# Designing an antibody Fv against a TusA family sulfurtransferase

The target is a sulfurtransferase TusA family protein from Neokomagataea.

Target sequence: MKENEIHTIDIRDKKCPMTTVYIRTKFDSIDAGDKLEIILKGHETRKNVQEMLRFIPCIVVKDFDVYMDDNSFSGLIEKE

Starting Fv, with VH and VL each numbered sequentially: VH: DVQLQESGPGLVKPSQSLSLTCSVTGYSDNELYIENWIRQFPGNKLEWMGYISFLGTTYYNPSLKNRVSITRDTSKNQFFLKLNSVTAEDTARYYCTRIADDDDYWGQGTLVTVSA VL: DIVMTQSQKFMSTSVGDRVSITCKASQNINTMLAWYQQKPGQSPKLLIYSASSRYTGVPDRFTGSGSGTDFTLTINNMKSEDLADYFCQQLFALPFTFGAGTKLELK

Folding the sequences together gives this model.
Amino acid sequence: MKENEIHTIDIRDKKCPMTTVYIRTKFDSIDAGDKLEIILKGHETRKNVQEMLRFIPCIVVKDFDVYMDDNSFSGLIEKE
Amino acid sequence: DVQLQESGPGLVKPSQSLSLTCSVTGYSDNELYIENWIRQFPGNKLEWMGYISFLGTTYYNPSLKNRVSITRDTSKNQFFLKLNSVTAEDTARYYCTRIADDDDYWGQGTLVTVSA
Amino acid sequence: DIVMTQSQKFMSTSVGDRVSITCKASQNINTMLAWYQQKPGQSPKLLIYSASSRYTGVPDRFTGSGSGTDFTLTINNMKSEDLADYFCQQLFALPFTFGAGTKLELK
């Protein structure tokens, strides 16, 4: 039985609109049942990523919450 | 600093395959990027054809109906376009591009004419 | 596909004018829009990304504005070297679609 993995992508220093492209790319590279932690910075990036997640086959395990006091957020999704 | 250059045949017969090479030179600090093929038809309409990501995953415009493939040879710093079953409607100037955050590089473009 | 509409194919203007070029998306794209300038015989060059951020080296007379579905590229103090085609592109959803372009001409 394969154990599911937790992957991380950190896009805090990346700029829209490429941030959603990078997340989708990483998401497509992981196996079904795996989880992906997304670390991002800024409200615009958070909004754009949240909208993009509605269009890929994922379950939001943890919605974006404060990560550090630098306007960064962390969320966790699971690939279906 | 990155530079892109398209190369390949400028004339292709109908029903054959169009194959182009994009040669990438120079240096970029960006670990995350996409490399695209974009074409511009007579009359200036631009069409995004697809990209290959920094992880090698590919995404294609559905309008091309599975006729397109994009591949990469990292040892040569090249990526490629193959378009199958071409018609005169595929006559266009073909550009390769590389996008990483706010870095945006385009080749000069290469004209491909599909004619009997 | 998200349709990007540039309703004016041609615009005539004079040096020194303020020019506004519009682009409308068929659905909400947030701020995920780019503007390109293309001069005759050249490849497109990025002017504005994320609807309002100027690309490196772009003069500050170029400003982008808008969000959602309605976007505007404004050129303040129009110069003769600004004679070009201008294209918008959305990067919200695949396929990444372009507007048909607006050709800016001097009177």

All structures and effects described here are computed predictions, and binding has not been measured.

## 1. VL Tyr49

What does phenylalanine in place of VL Tyr49 do?

It is predicted to be neutral, so the starting Fv remains the working design. Both rings at this framework position rest against the target's Lys15. The tyrosine hydroxyl, the only difference between them, appears dispensable.

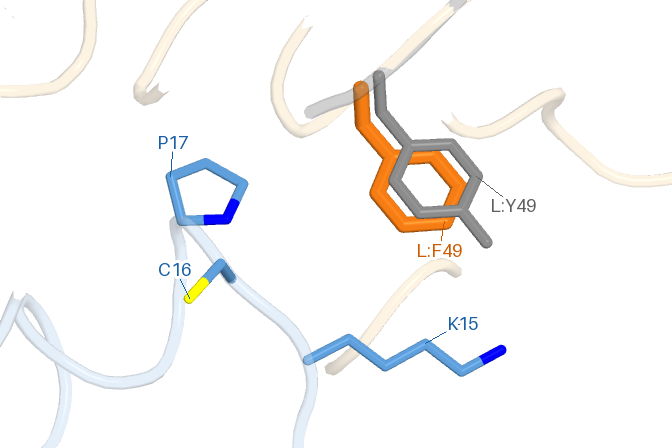
Phenylalanine in place of VL Tyr49 near target Lys15, Cys16 and Pro17, with the old side chain gray, the new one orange and target residues blue. Each close-up shows one of several predicted models, with close polar atoms joined by dashes; only those that persist from model to model count as bonds in the text.

## 2. VL Tyr49

How does tryptophan in place of VL Tyr49 fare?

This candidate is also predicted to be neutral and is not kept. The larger ring trades target Lys15 for Pro17 and Met18, while VL Ser50 touches target Cys16 instead of hydrogen bonding to its backbone. The position seems to accept aromatic rings of different sizes.

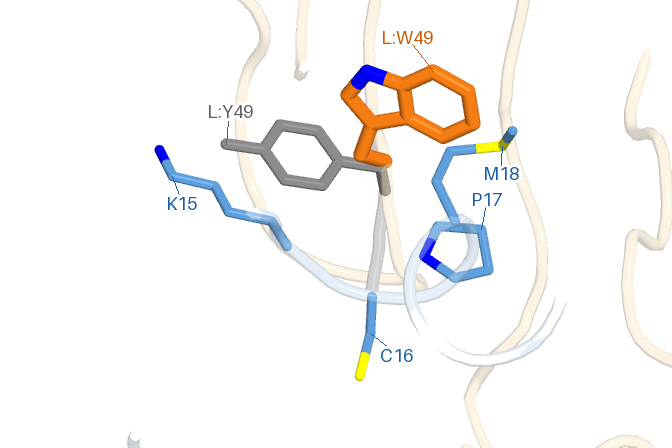
Tryptophan in place of VL Tyr49, with target Lys15, Cys16, Pro17 and Met18.

## 3. VH Asp101

What follows from valine in place of VH Asp101?

The substitution is predicted to be strongly deleterious and is discarded. In CDR-H3, the aspartate lies against target Lys14 and hydrogen bonds to target Tyr22 through both side chain and backbone. With valine, the complex cannot be modelled reliably. Losing the side chain's hydrogen bond is a plausible cause.

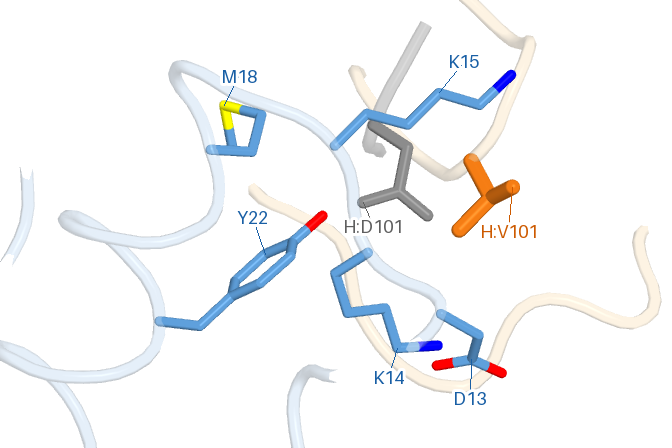
Valine in place of VH Asp101, laid onto the earlier design's pose, with target Asp13, Lys14, Lys15, Met18 and Tyr22.

## 4. VH Asp102

How does the design respond to tryptophan in place of VH Asp102?

The change is predicted to be deleterious, and aspartate stays. This CDR-H3 residue forms a salt bridge with Lys15 in a target loop. Tryptophan still touches the lysine but cannot pair with its charge. Its bulk may also fit poorly, and this candidate cannot separate the two effects.

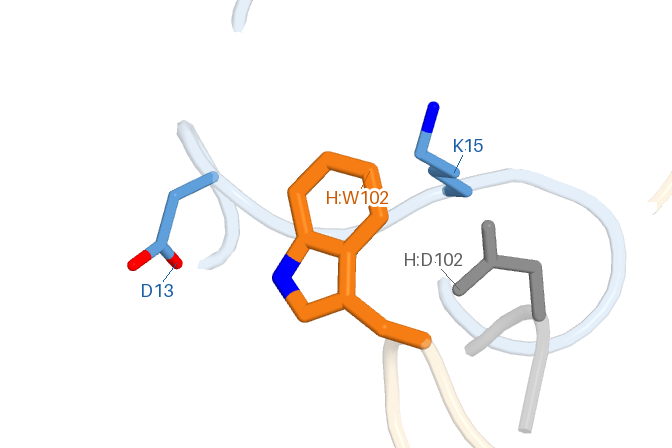
Tryptophan in place of VH Asp102, with target Asp13 and Lys15.

## 5. VH Phe54

What is the effect of isoleucine in place of VH Phe54?

The predicted effect is neutral, leaving the working design unchanged. The CDR-H2 phenylalanine leans on target Thr25, which isoleucine only grazes. VH Leu32 and Ile34 also lose contacts, while VH Ile99 gains one with target Pro17. The ring seems to contribute little.

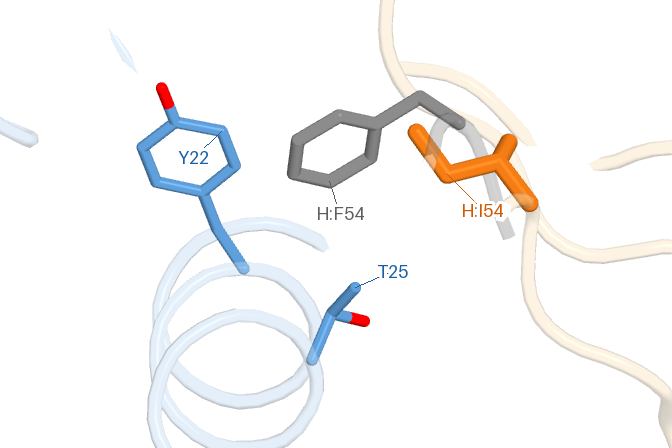
Isoleucine in place of VH Phe54, with target Tyr22 and Thr25.

## 6. VH Ser53

What happens with leucine in place of VH Ser53?

This candidate is predicted to be strongly deleterious and is dropped. The small CDR-H2 serine sits against Thr25 on a target helix, and with leucine no trustworthy pose emerges. There is probably too little room for the larger side chain.

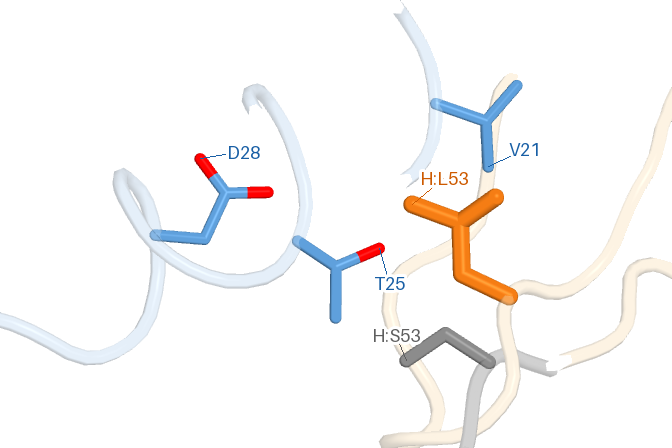
Leucine in place of VH Ser53, with target Val21, Thr25 and Asp28.

## 7. VH Tyr59

How does glutamate in place of VH Tyr59 affect the design?

It is predicted to be beneficial, and the candidate becomes the working design. The CDR-H2 tyrosine contacts target Arg24 and hydrogen bonds to target Asp28. Glutamate gives up both and brings a like charge near Asp28, so its own contacts do not explain the gain.

The surrounding loop settles differently, which may matter more. VH Thr57 now meets target Asp28 and Ser29, and VH Tyr51 moves from target Val21 to Thr25, which VH Phe54 and Leu55 release.

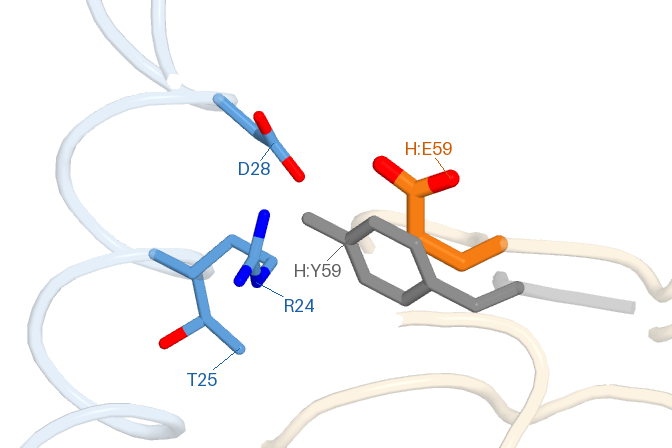
Glutamate in place of VH Tyr59, with target Arg24, Thr25 and Asp28.

## 8. VH Ile34

What comes of glycine in place of VH Ile34?

The prediction is strongly deleterious, so isoleucine is retained. From CDR-H1 it covers target Met18 and Val21, a hydrophobic patch on a helix. The glycine candidate has no dependable placement on the target. Removing the side chain probably leaves a cavity and may loosen the loop.

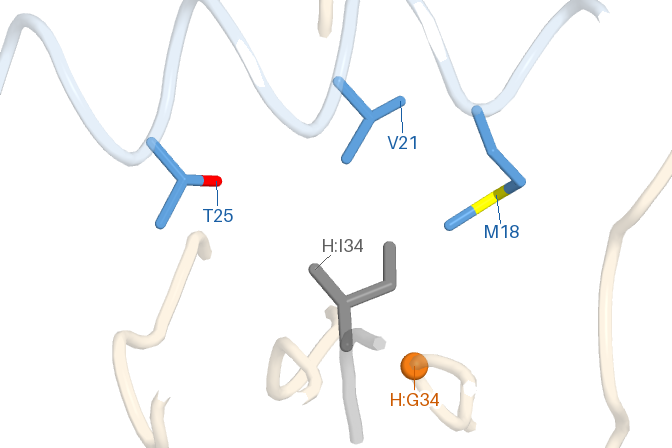
Glycine in place of VH Ile34, with target Met18, Val21 and Thr25.

## 9. VH Ile99

How does methionine in place of VH Ile99 perform?

Methionine is predicted to be beneficial and joins VH Glu59 in the working design. Both residues at this CDR-H3 position press on target Met18, so no new partner accounts for the gain. A flexible, unbranched side chain may simply fit that hydrophobic surface better.

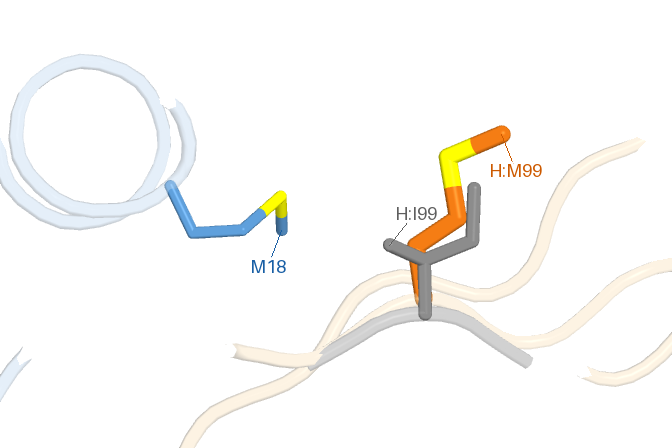
Methionine in place of VH Ile99, with target Met18.

## 10. VL Asn28

What does aspartate in place of VL Asn28 bring?

The substitution is predicted to be neutral and is not adopted. Neither residue at this CDR-L1 position touches the target consistently, so the added charge has no steady partner. The salt bridge from VH Asp102 to target Lys15, missing from the current working design, reappears without evident benefit.

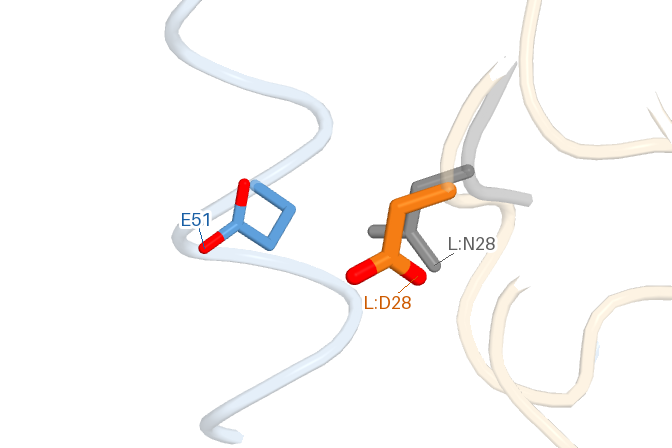
Aspartate in place of VL Asn28, with target Glu51.

## 11. VL Phe92

What results from leucine in place of VL Phe92?

This change is predicted to be beneficial and is carried forward with the two VH substitutions. In CDR-L3, phenylalanine contacts Glu51 and Phe55 on a target helix. Leucine keeps both and adds Met52, suggesting that its branched shape nestles there better than a flat ring.

Elsewhere, VL Ile2 reaches target Phe55 and VH Asp102 regains its salt bridge, while VH Ile34 loses target Met18 and VH Leu55 loses target Lys26.

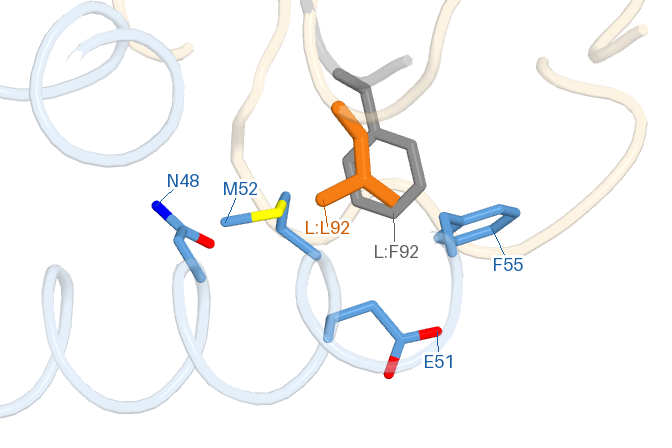
Leucine in place of VL Phe92, with target Asn48, Glu51, Met52 and Phe55.

## 12. VL Asn30

What is the outcome with glutamine in place of VL Asn30?

A neutral effect is predicted, and asparagine stays. This CDR-L1 residue hydrogen bonds to target Asn48 and the backbone of Lys47, and touches Glu51. The longer glutamine contacts all three without those bonds. VL Thr31 gains a backbone hydrogen bond to target Asn48, which may compensate.

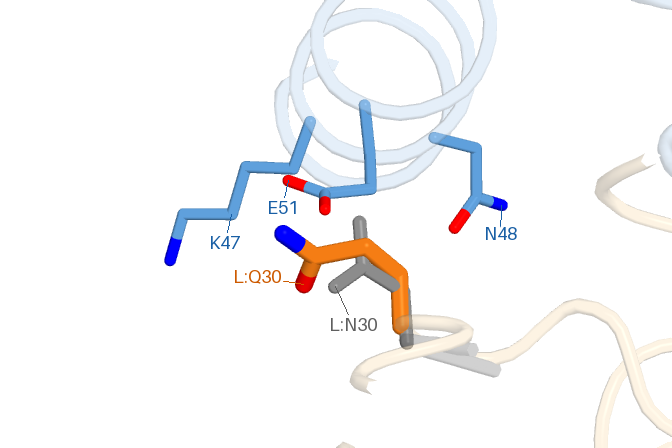
Glutamine in place of VL Asn30, with target Lys47, Asn48 and Glu51.

## 13. VH Asp101

How does the working design take methionine in place of VH Asp101?

The candidate is predicted to be deleterious and is set aside. Aspartate now hydrogen bonds to the backbone of target Lys15 as well as to Tyr22. Methionine still lies along target Lys14 and Lys15 but loses all of these bonds. Together with valine, it suggests that nonpolar contact cannot replace this polar network.

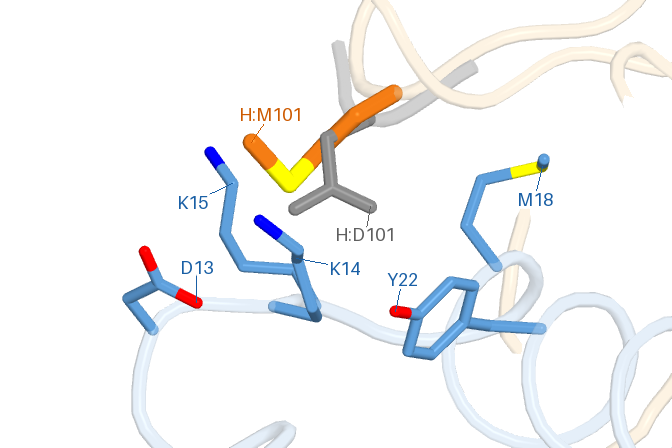
Methionine in place of VH Asp101, with target Asp13, Lys14, Lys15, Met18 and Tyr22.

## 14. VH Leu32

What does glycine in place of VH Leu32 do?

It is predicted to be neutral, and the working design keeps leucine. Glycine gives up this CDR-H1 residue's packing against target Lys14 and Tyr22 but preserves the backbone hydrogen bond to Tyr22. Unlike that of VH Ile34, this side chain appears expendable despite touching the target.

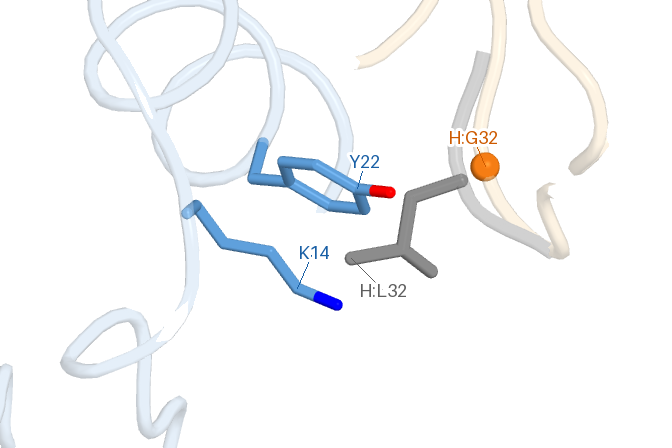
Glycine in place of VH Leu32, with target Lys14 and Tyr22.

## 15. VH Ala100

What is the effect of serine in place of VH Ala100?

The prediction is neutral, so alanine remains. Both small residues at this CDR-H3 position only brush target Met18 and Tyr22. The added hydroxyl finds no hydrogen bond partner on the target, which may be why it makes little difference.

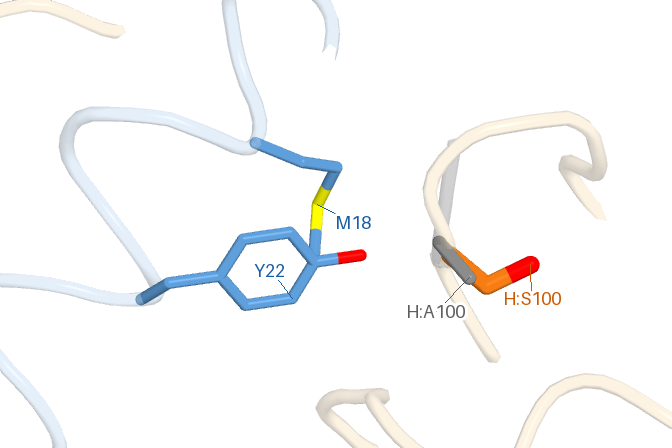
Serine in place of VH Ala100, with target Met18 and Tyr22.

## 16. VH Asp102

How does tyrosine in place of VH Asp102 fare?

This substitution is predicted to be neutral and is not kept. Like tryptophan, tyrosine touches target Lys15 without a salt bridge, so loss of charge alone is unlikely to explain tryptophan's penalty. Here VL Tyr49 gains a hydrogen bond to Lys15, perhaps compensating. Tyrosine's smaller ring may also help, although the two candidates come from different working designs.

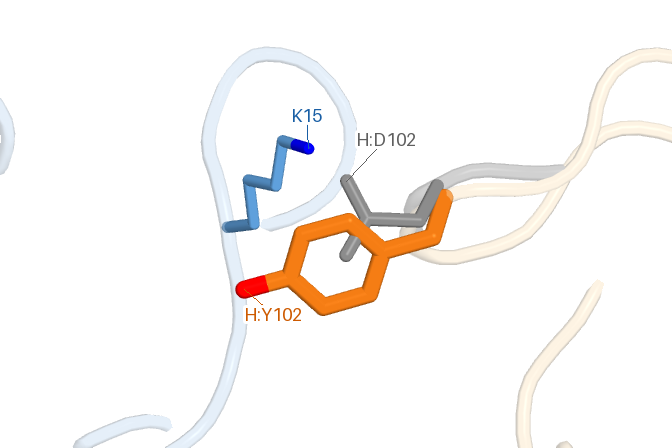
Tyrosine in place of VH Asp102, with target Lys15.

## The final design

The best design overall has glutamate in place of VH Tyr59, methionine in place of VH Ile99 and leucine in place of VL Phe92. Together they are predicted to be strongly beneficial relative to the start, and the interface is modelled with confidence.

Final sequence: VH: DVQLQESGPGLVKPSQSLSLTCSVTGYSDNELYIENWIRQFPGNKLEWMGYISFLGTTEYNPSLKNRVSITRDTSKNQFFLKLNSVTAEDTARYYCTRMADDDDYWGQGTLVTVSA VL: DIVMTQSQKFMSTSVGDRVSITCKASQNINTMLAWYQQKPGQSPKLLIYSASSRYTGVPDRFTGSGSGTDFTLTINNMKSEDLADYFCQQLLALPFTFGAGTKLELK

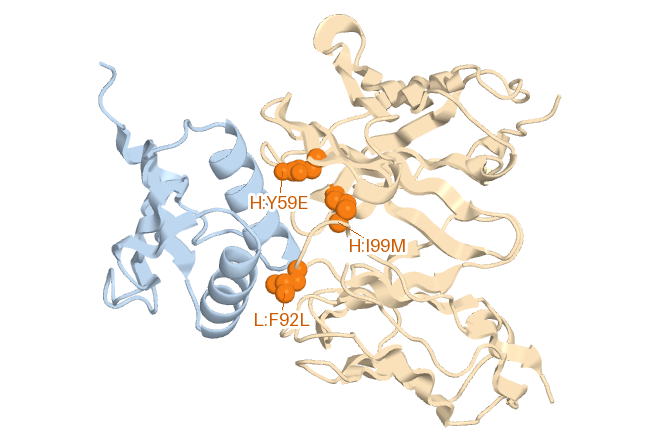
The whole final complex, with the target pale blue, the binder pale orange and side chains that differ from the start as orange spheres.

## What this target wants from a binder

The predictions favor well-fitted hydrophobic side chains against the target's helices: isoleucine at VH 34 on Val21, methionine at VH 99 on Met18, and leucine at VL 92 against Glu51, Met52 and Phe55. They favor aspartate at VH 101, hydrogen bonding to target Tyr22 and the Lys15 backbone, and a small residue at VH 53 beside target Thr25. Glutamate is preferred to tyrosine at VH 59, though the reason is unclear.

VH 32, 54 and 100 and VL 28, 30 and 49 tolerate the substitutions tried, and VH 102 accepts aspartate or tyrosine beside target Lys15. The predictions argue against nonpolar residues at VH 101, bulk at VH 53, removal of the side chain at VH 34 and tryptophan at VH 102.